# Tuning a nanobody against a Streptomyces anti-sigma factor antagonist

The surface this nanobody covers is a mostly helical face of an anti-sigma factor antagonist from Streptomyces, where a patch of aliphatic side chains lies among polar and charged ones. Every structure here is a model, and every effect on binding is a computed estimate that no experiment has tested.

Target: MTEPLSLSVHHADGPLALLRVEGELDLETAPTLRSRGLELMDAGRHHLVLDLAPVPFCDSSGLNAFINLLRHAGEHNGSLTLAAPPHSLSRLLELTGVGRLIPVHASADDALAAVRAGLGGTAPEPPQESGPDAGRPQD

Starting nanobody: QVQLVESGGGLVQAGGSLRLSCAASGFEFDPEYMAWYRQAPGKEREWVAAIITGLDRTKYADSVKGRFTISRDNAKNTVYLQMNSLKPEDTAVYYCYVLDERSYWGQGTQVTVSA

This is the structural model for those sequences.
């Protein structure tokens, strides 16, 4: 059955994954996001970036899912980062204070760069090639 | 069914201390995010401090860092705001906030700091 929330994994490299979230986040859909995020973290993606650009609506259920995922990431010494929230979601994050607890970036590219810098993986290691396409899906 | 009961507000002289309490009840699961906000007359409600219970992590607004401490009694599902070195600009109605599947607000408790 097709759900109203569409979730797709991008930029999965090592402990990092970007999860693109498309659709409304509410009481009915937030559990799906939470479950998918937990699956990725359990599979070794301890640093998760949520691309929120295609989220036209998010209520407190969606915010609760973000907080829950942040908590689980922390248990794995990982991180949760939010990227490209639309204006209404950005205001909700500000008003609730959640945007002070979870890093928020204006774009997915900025979020990915920030998380990668925290991992120390921006420079190639001597025994391997870290070229633009090394093991990544096409952007 | 959900209740947030705030207490501990009052009148205090600058430099003094107050401890606010917010008892949360009626939640199916323990809330993960609990916070304090405040609203001074004629101003927008502003976030003051928050705690993520699962991580035991706290964050503060810059205006209160080093003076205010948020904490939680896990057994009582009660969040506290210890306010030290109070200033007249801390005068506001202080609101407890709980984020669960829904947003819940307390009724507010007045804190007045006299010069």
């Amino acid at each position: 059955m097709t759900e109203p929330l569409s979730l797709s994994v991008h930029h999965a490299d090592g402990p990092l994954a970007l999860l693109r979230v498309e659709g409304e986040l509410d009481l009915e859909t937030a559990p799906t996001l939470r479950s998918r995020g937990l699956e990725l973290m359990d599979a070794g993606r301890h640093h998760l970036v949520l691309d929120l650009a295609p989220v036209p609506f998010c209520d407190s259920s969606g915010l609760n899912a973000f907080i829950n995922l942040l908590r689980h990431a922390g248990e794995h010494n990982g991180s949760l980062t939010l990227a490209a929230p639309p204006h209404s979601l950005s205001r909700l994050l500000e008003l609730t204070g959640v945007g002070r607890l979870i890093p928020v970036h204006a774009s997915a590219d900025d979020a990915l760069a920030a998380v990668r810098a925290g991992l120390g993986g921006t420079a190639p290691e001597p025994p391997q090639e870290s070229g633009p396409d090394a093991g990544r899906p096409q952007d | 069914q959900v209740q947030l009961v705030e207490s501990g507000g009052g009148l205090v002289q600058a430099g003094g201390s107050l401890r606010l309490s917010c008892a949360a009840s009626g939640f199916e699961f323990d809330p993960e995010y609990m916070a304090w906000y405040r609203q001074a007359p004629g101003k927008e409600r502003e976030w003051v401090a928050a705690i993520i219970t699962g991580l035991d992590r706290t964050k503060y607004a810059d205006s209160v860092k080093g003076r205010f401490t948020i904490s939680r009694d896990n057994a009582k599902n009660t969040v506290y705001l210890q306010m030290n070195s109070l200033k007249p600009e801390d005068t506001a109605v202080y609101y407890c906030y709980v984020l669960d599947e829904r947003s819940y607000w307390g009724q507010g408790t007045q804190v007045t700091v006299s010069a």

Residues are numbered sequentially along each chain, without an antibody scheme. Each candidate is made from the baseline, the best design so far, and compared with it.

## 1. Y33A

Problem: Is Y33A, in the binder's CDR1, good or bad for binding?

Solution: Very bad, by prediction. The tyrosine ring rests against target I67 and L101, and its hydroxyl can account for a hydrogen bond to the backbone of target T96. Alanine has neither ring nor hydroxyl, and the candidate finds no reliable position on the target. The starting design remains the baseline.

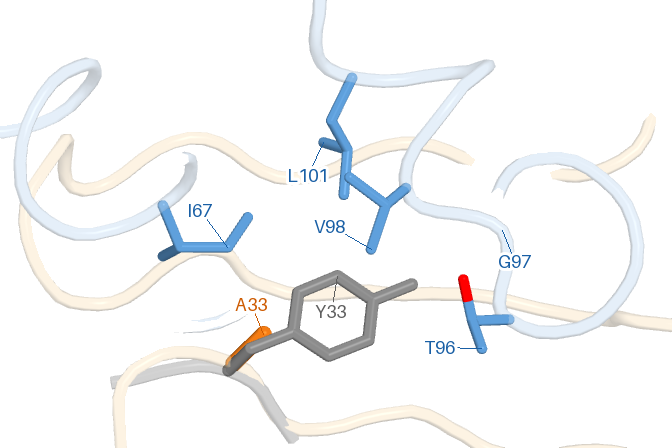
Y33A is shown near target I67, T96 and L101, with the old side chain gray, the new one orange and target residues blue. Each close-up shows one of several predicted models, with close polar atoms joined by dashes; the discussion ignores those that don't recur across predictions.

## 2. Y33L

Problem: Is it true that Y33L would leave binding unaffected?

Solution: No, predicted binding drops sharply. Leucine is hydrophobic, but it is shorter than tyrosine and its side chain cannot hydrogen-bond to target T96. No convincing complex emerges, which suggests that hydrophobicity alone is not enough here. The binder keeps Y33.

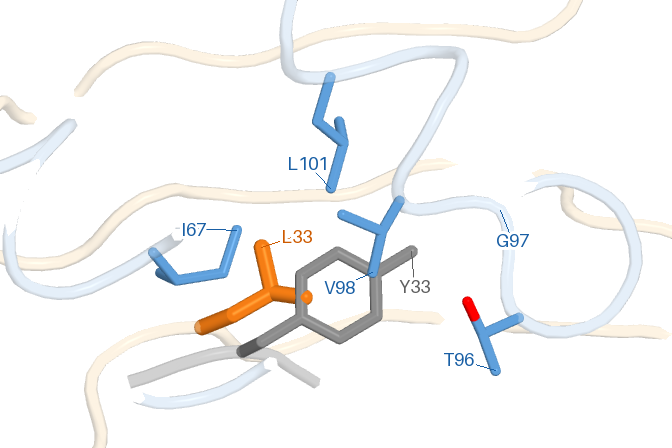
Y33L is shown with target I67, T96, V98 and L101.

## 3. I52V, G54S and R102G

Problem: Is binding lower or higher after I52V and G54S in CDR2, together with R102G in CDR3?

Solution: Far lower in the model. In the baseline, binder I52 leans on target L101, while binder G54 and R102 only graze target R71 and S60, respectively. Valine may weaken the hydrophobic contact, and exchanging glycines may alter both loops. With three changes and no dependable pose, the cause stays open, and none is kept.

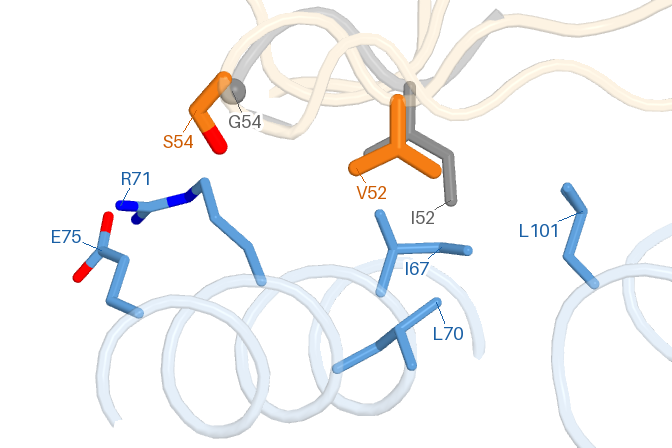
I52V and G54S are shown with target I67, L70, R71 and L101.

## 4. Y97T

Problem: Could Y97T, at the base of CDR3, cost the binder some of its grip?

Solution: Yes, the predicted grip loosens greatly, and the binder's placement becomes uncertain. Binder Y97 only brushes target T96, so direct contact does not explain the loss. The ring may instead brace neighboring binder side chains. Y97 stays.

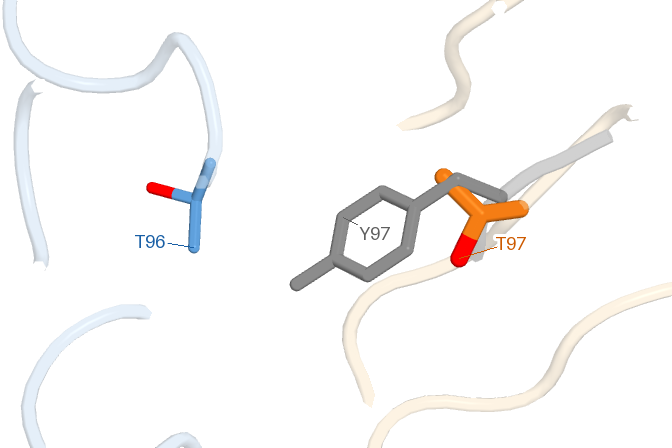
Y97T is shown beside target T96.

## 5. Y33V

Problem: Does Y33V make this nanobody a weaker binder?

Solution: Yes, it is predicted to be much weaker, with no trustworthy pose. Short, branched valine probably cannot cover target I67 and L101 as the ring does, and it offers no hydroxyl to the backbone of target T96. The baseline stands.

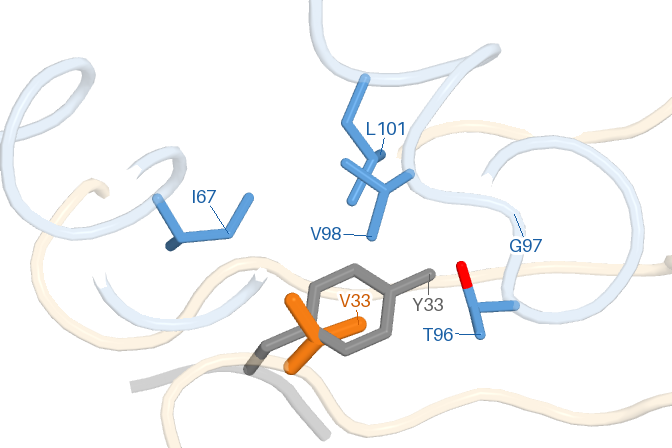
Y33V is shown among target I67, T96, V98 and L101.

## 6. Y33N

Problem: Where does the Y33N candidate land relative to the baseline?

Solution: Far below it in predicted binding, again without a settled pose. Asparagine can form hydrogen bonds but lacks tyrosine's reach and broad nonpolar face. Taken with alanine, leucine and valine, it suggests that binder position 33 needs a large ring and a polar tip in one residue. Y33 is retained.

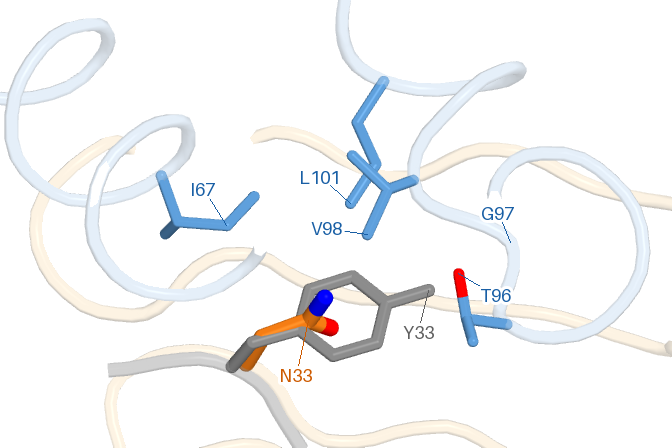
Y33N is shown facing target I67, T96, V98 and L101.

## 7. F29E, D30R and E101I

Problem: Are F29E and D30R in CDR1, combined with E101I in CDR3, good or bad for binding?

Solution: Very good, by prediction. Binder positions 29 and 30 make no lasting contact with the target before or after. Binder position 101 loses its packing against target L27 but keeps its backbone hydrogen bonds to target S60 and S61. These contacts do not explain the gain, and this candidate cannot assign it to any one mutation. All three enter the baseline.

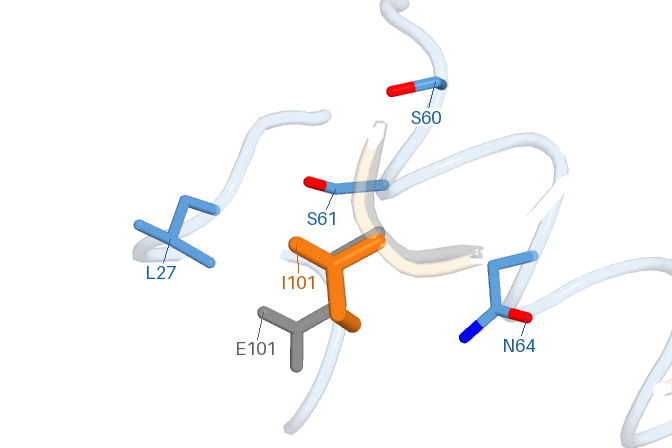
E101I is shown with target L27, S60, S61 and N64.

## 8. S103E

Problem: Is it true that S103E, in CDR3, would leave binding unaffected?

Solution: No, binding is expected to rise. In the current baseline the serine only skims target S60, and glutamate skims both target S60 and T96. No new hydrogen bond or salt bridge appears, so any benefit from the added length or charge is conjecture. S103E is carried forward.

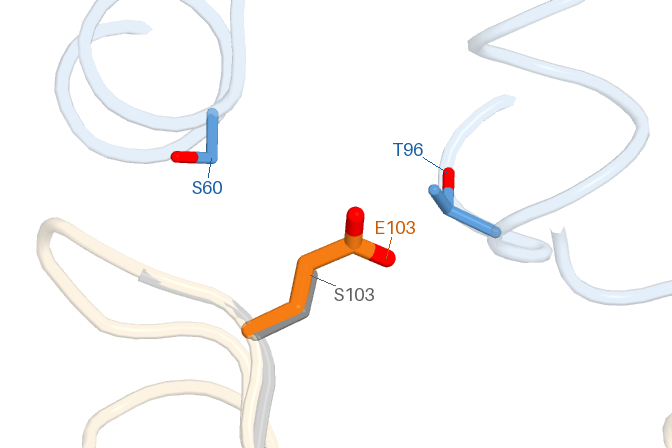
S103E is shown near target S60 and T96, with the earlier binder laid onto the new pose.

## 9. I101E

Problem: Is binding lower or higher after I101E restores the binder's original glutamate?

Solution: Lower, as computed. The isoleucine's backbone hydrogen-bonds to target S60, and the glutamate's to both target S60 and S61, so the extra bond brings no net benefit. One possible cost is partly shielding a charge from water. This reversal shows that isoleucine is itself favored over glutamate, while leaving the roles of F29E and D30R unresolved. Binder I101 stays.

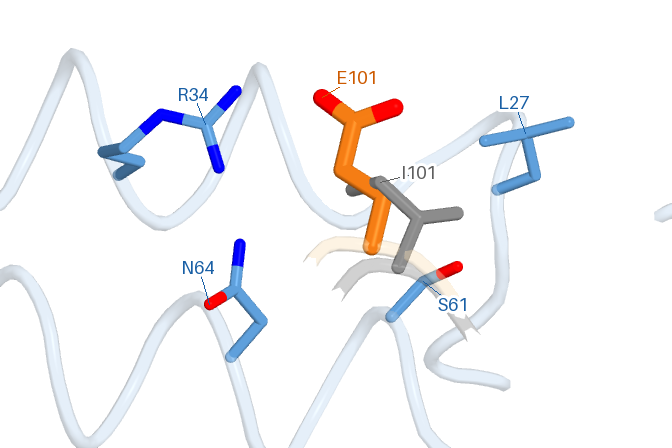
I101E is shown with target L27, R34, S61 and N64.

## 10. D56G

Problem: Could D56G, in CDR2, cost the binder some of its grip?

Solution: No, the modeled grip tightens. Neither residue touches the target consistently, so the effect seems indirect. Glycine may ease the turn next to binder L55, or removing the negative charge may help. D56G joins the baseline.

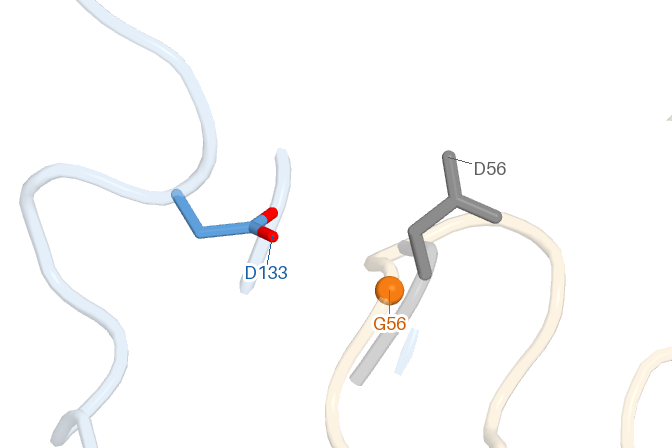
D56G is shown with target D133.

## 11. I101P

Problem: Does I101P make this nanobody a weaker binder?

Solution: Yes, weaker by prediction. Proline keeps the backbone hydrogen bond to target S60 and adds packing against target S61 and N64, so lost contacts are not the explanation. Its ring restricts the backbone and removes an amide hydrogen, which may suit this stretch of CDR3 poorly. The binder keeps I101.

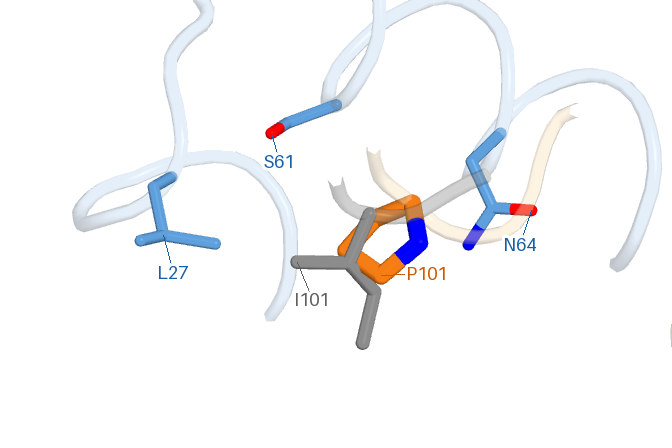
I101P is shown beside target L27, S61 and N64.

## 12. L55D

Problem: Where does L55D, in CDR2, land relative to the baseline?

Solution: Below it in predicted binding. Leucine lies along a target helix, against L70, R71 and G74. Aspartate retains only a faint contact with target R71 and forms no salt bridge, despite their opposite charges. Binder R57 also shifts, leaving target L101 to pack against target L70 and hydrogen-bond to its backbone. That apparently fails to replace leucine's nonpolar cover, and L55 stays.

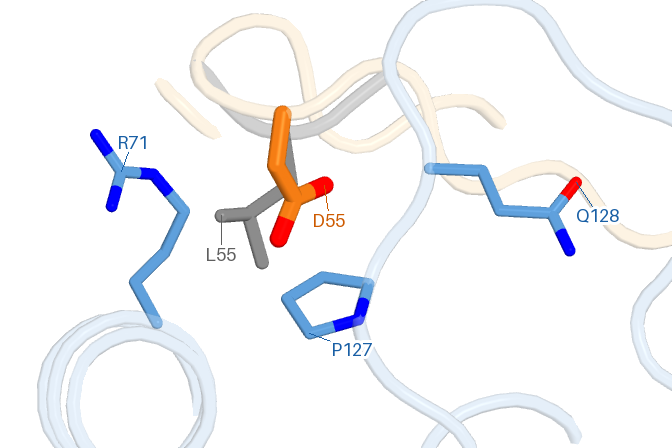
L55D is shown with target R71, P127 and Q128, with the earlier binder laid onto the new pose.

## 13. G54S, T58A and I101W

Problem: Are G54S and T58A in CDR2, combined with I101W in CDR3, good or bad for binding?

Solution: Bad, according to the model. Binder S54 presses on target R71, which glycine hardly reaches, while binder A58 gives up threonine's light contacts with target L101 and D139. The tryptophan spreads over target L27, S61 and N64, and its backbone hydrogen-bonds to target S60 and S61. Broader contact thus need not mean a better design, though no single mutation can be blamed. All three are dropped.

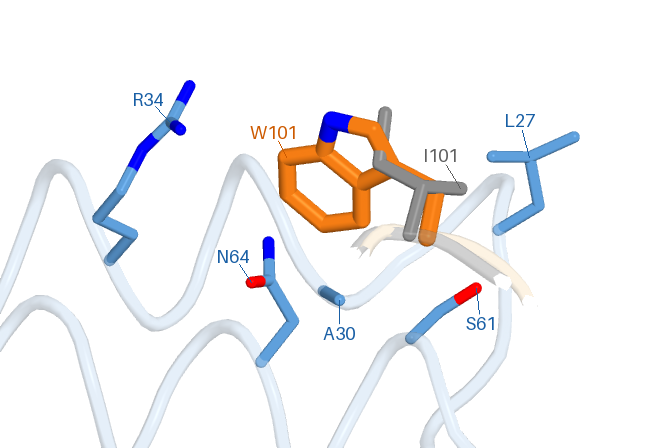
I101W is shown with target L27, A30, R34, S61 and N64.

## 14. T58H

Problem: Is it true that T58H would leave binding unaffected?

Solution: Yes, predicted binding is essentially unaffected. Binder T58 lightly touches target L101 and D139, and histidine keeps only the first of these contacts. The position seems peripheral enough to accept a ring. With no clear gain, T58 remains.

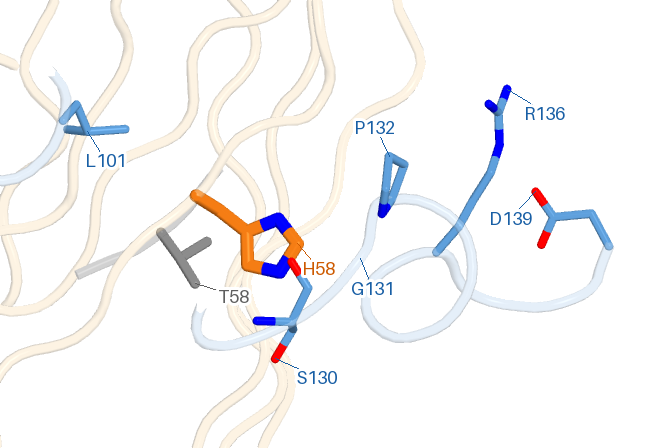
T58H is shown near target L101, R136 and D139.

## 15. T58S

Problem: Is binding lower or higher after T58S?

Solution: Neither; it is computed to be about the same. Like histidine, serine grazes target L101 and loses the slight contact with target D139. Since a larger and a smaller residue both serve, threonine's methyl group probably contributes little. The baseline is unchanged.

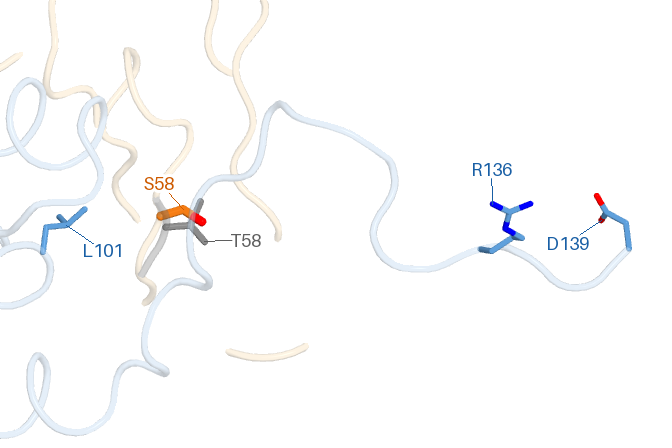
T58S is shown with target L101, R136 and D139.

## 16. Y33D, Y97F and L99R

Problem: Could Y33D in CDR1, with Y97F and L99R in CDR3, cost the binder some of its grip?

Solution: Yes, the predicted grip loosens severely, and no credible pose remains. In the baseline, binder Y33 sits against target I67, V98 and L101 and bonds to the backbone of target T96. Binder L99 meets target S60 and L63, while binder Y97 just reaches target T96. Placing two charges on this largely nonpolar patch is a plausible cause, and Y33D fits the earlier losses at that position, but the three effects cannot be separated. None is kept.

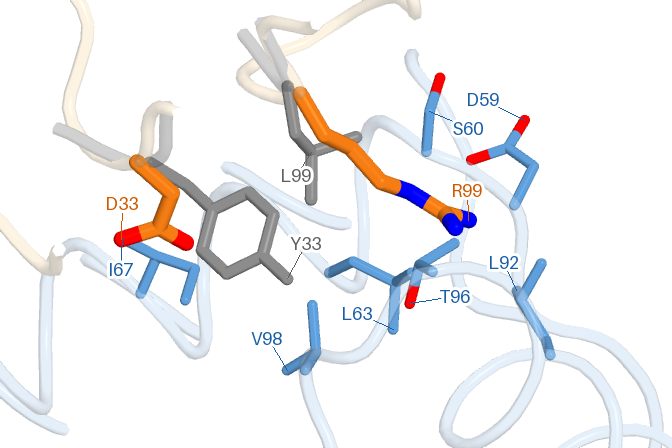
L99R and Y33D are laid onto the earlier design's pose, near target S60, L63, I67, T96 and V98.

## 17. I52W

Problem: Does I52W, in CDR2, make this nanobody a weaker binder?

Solution: Yes, far weaker in the prediction. Isoleucine nestles among target I67, L70 and L101, and tryptophan trades the L70 contact for one with target G97. The disturbance spreads: binder Y33 loses its packing against target V98 and L101, and binder Y37 loses its hydrogen bond to the backbone of target T96.

Binder W47 gains contact with target T96 and binder D62 forms a salt bridge with target R100, but these do not compensate. The bulky indole probably pushes the interface out of register. I52 stays.

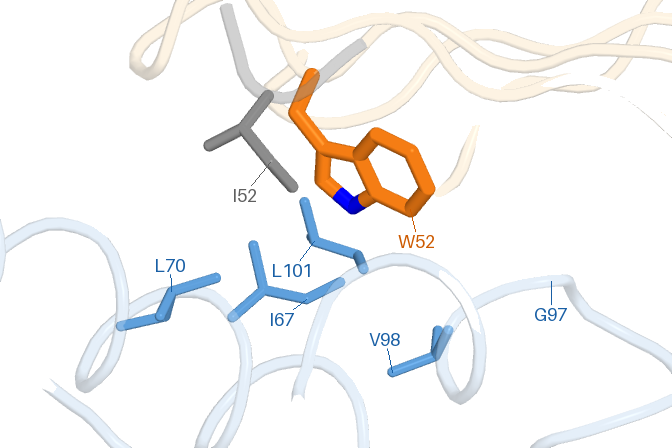
I52W is shown among target I67, L70, G97, V98 and L101.

## 18. L99F

Problem: Where does L99F, in CDR3, land relative to the baseline?

Solution: Far below it in predicted binding. Phenylalanine keeps leucine's contacts with target S60 and L63 and adds target N64, I67 and T96. Binder E32 also gains a hydrogen bond to target N68, and binder Y33 and L55 gain packing against target T96 and E75, respectively.

CDR2, however, loses hydrophobic contacts: binder I52 leaves target I67, binder L55 leaves target L70, and binder R57 leaves target L101. The larger ring may tilt the nanobody away from a better fit. L99 is retained.

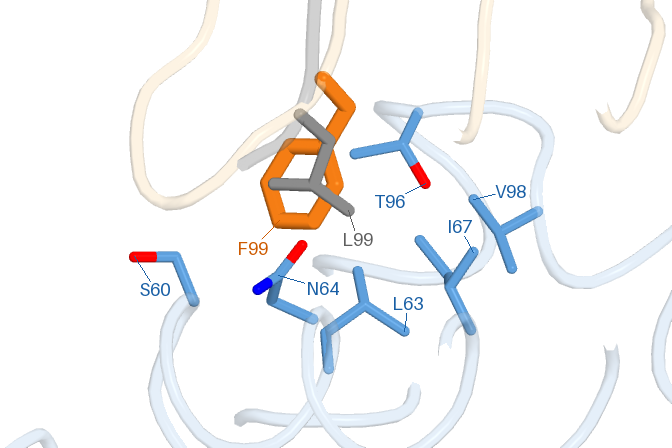
L99F is shown with target S60, L63, N64, I67 and T96.

## The final design

The best design is candidate 10, which carries F29E, D30R, D56G, E101I and S103E. It is predicted to bind far better than the starting nanobody, and its interface is modeled with confidence.

Final nanobody: QVQLVESGGGLVQAGGSLRLSCAASGFEERPEYMAWYRQAPGKEREWVAAIITGLGRTKYADSVKGRFTISRDNAKNTVYLQMNSLKPEDTAVYYCYVLDIREYWGQGTQVTVSA

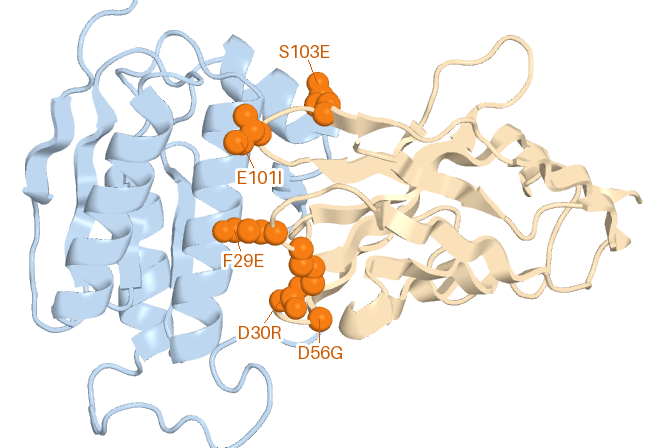
The whole final complex is shown with the target pale blue, the binder pale orange and the side chains that differ from the start as orange spheres.

## What this target wants from a binder

The predictions favor closely fitted nonpolar side chains over target L63, I67, L70, V98 and L101. On the binder, that means tyrosine at 33, which both packs and bonds to the target backbone, and medium-sized aliphatic residues at 52, 55 and 99.

Other contacts come from binder positions that are never varied, so their preferences are unknown. Framework Y37 hydrogen-bonds to the backbone of target L95 and T96, and framework W47 rests on target G97 and R100. Binder E32 forms a salt bridge with target R71, and binder R57 and K59 lie against target L101.

Around this core, the models prefer isoleucine to glutamate or proline at binder position 101, whose backbone bonds to target S60. They also favor glycine at binder position 56 and glutamate at 103, though these make little or no contact. Binder position 58 accepts threonine, serine or histidine.

The predictions argue against replacing binder Y33, shrinking Y97 to threonine, putting aspartate at 55, or fitting large aromatic rings at 52 or 99. Added contacts are best judged by whether the existing hydrophobic fit survives them.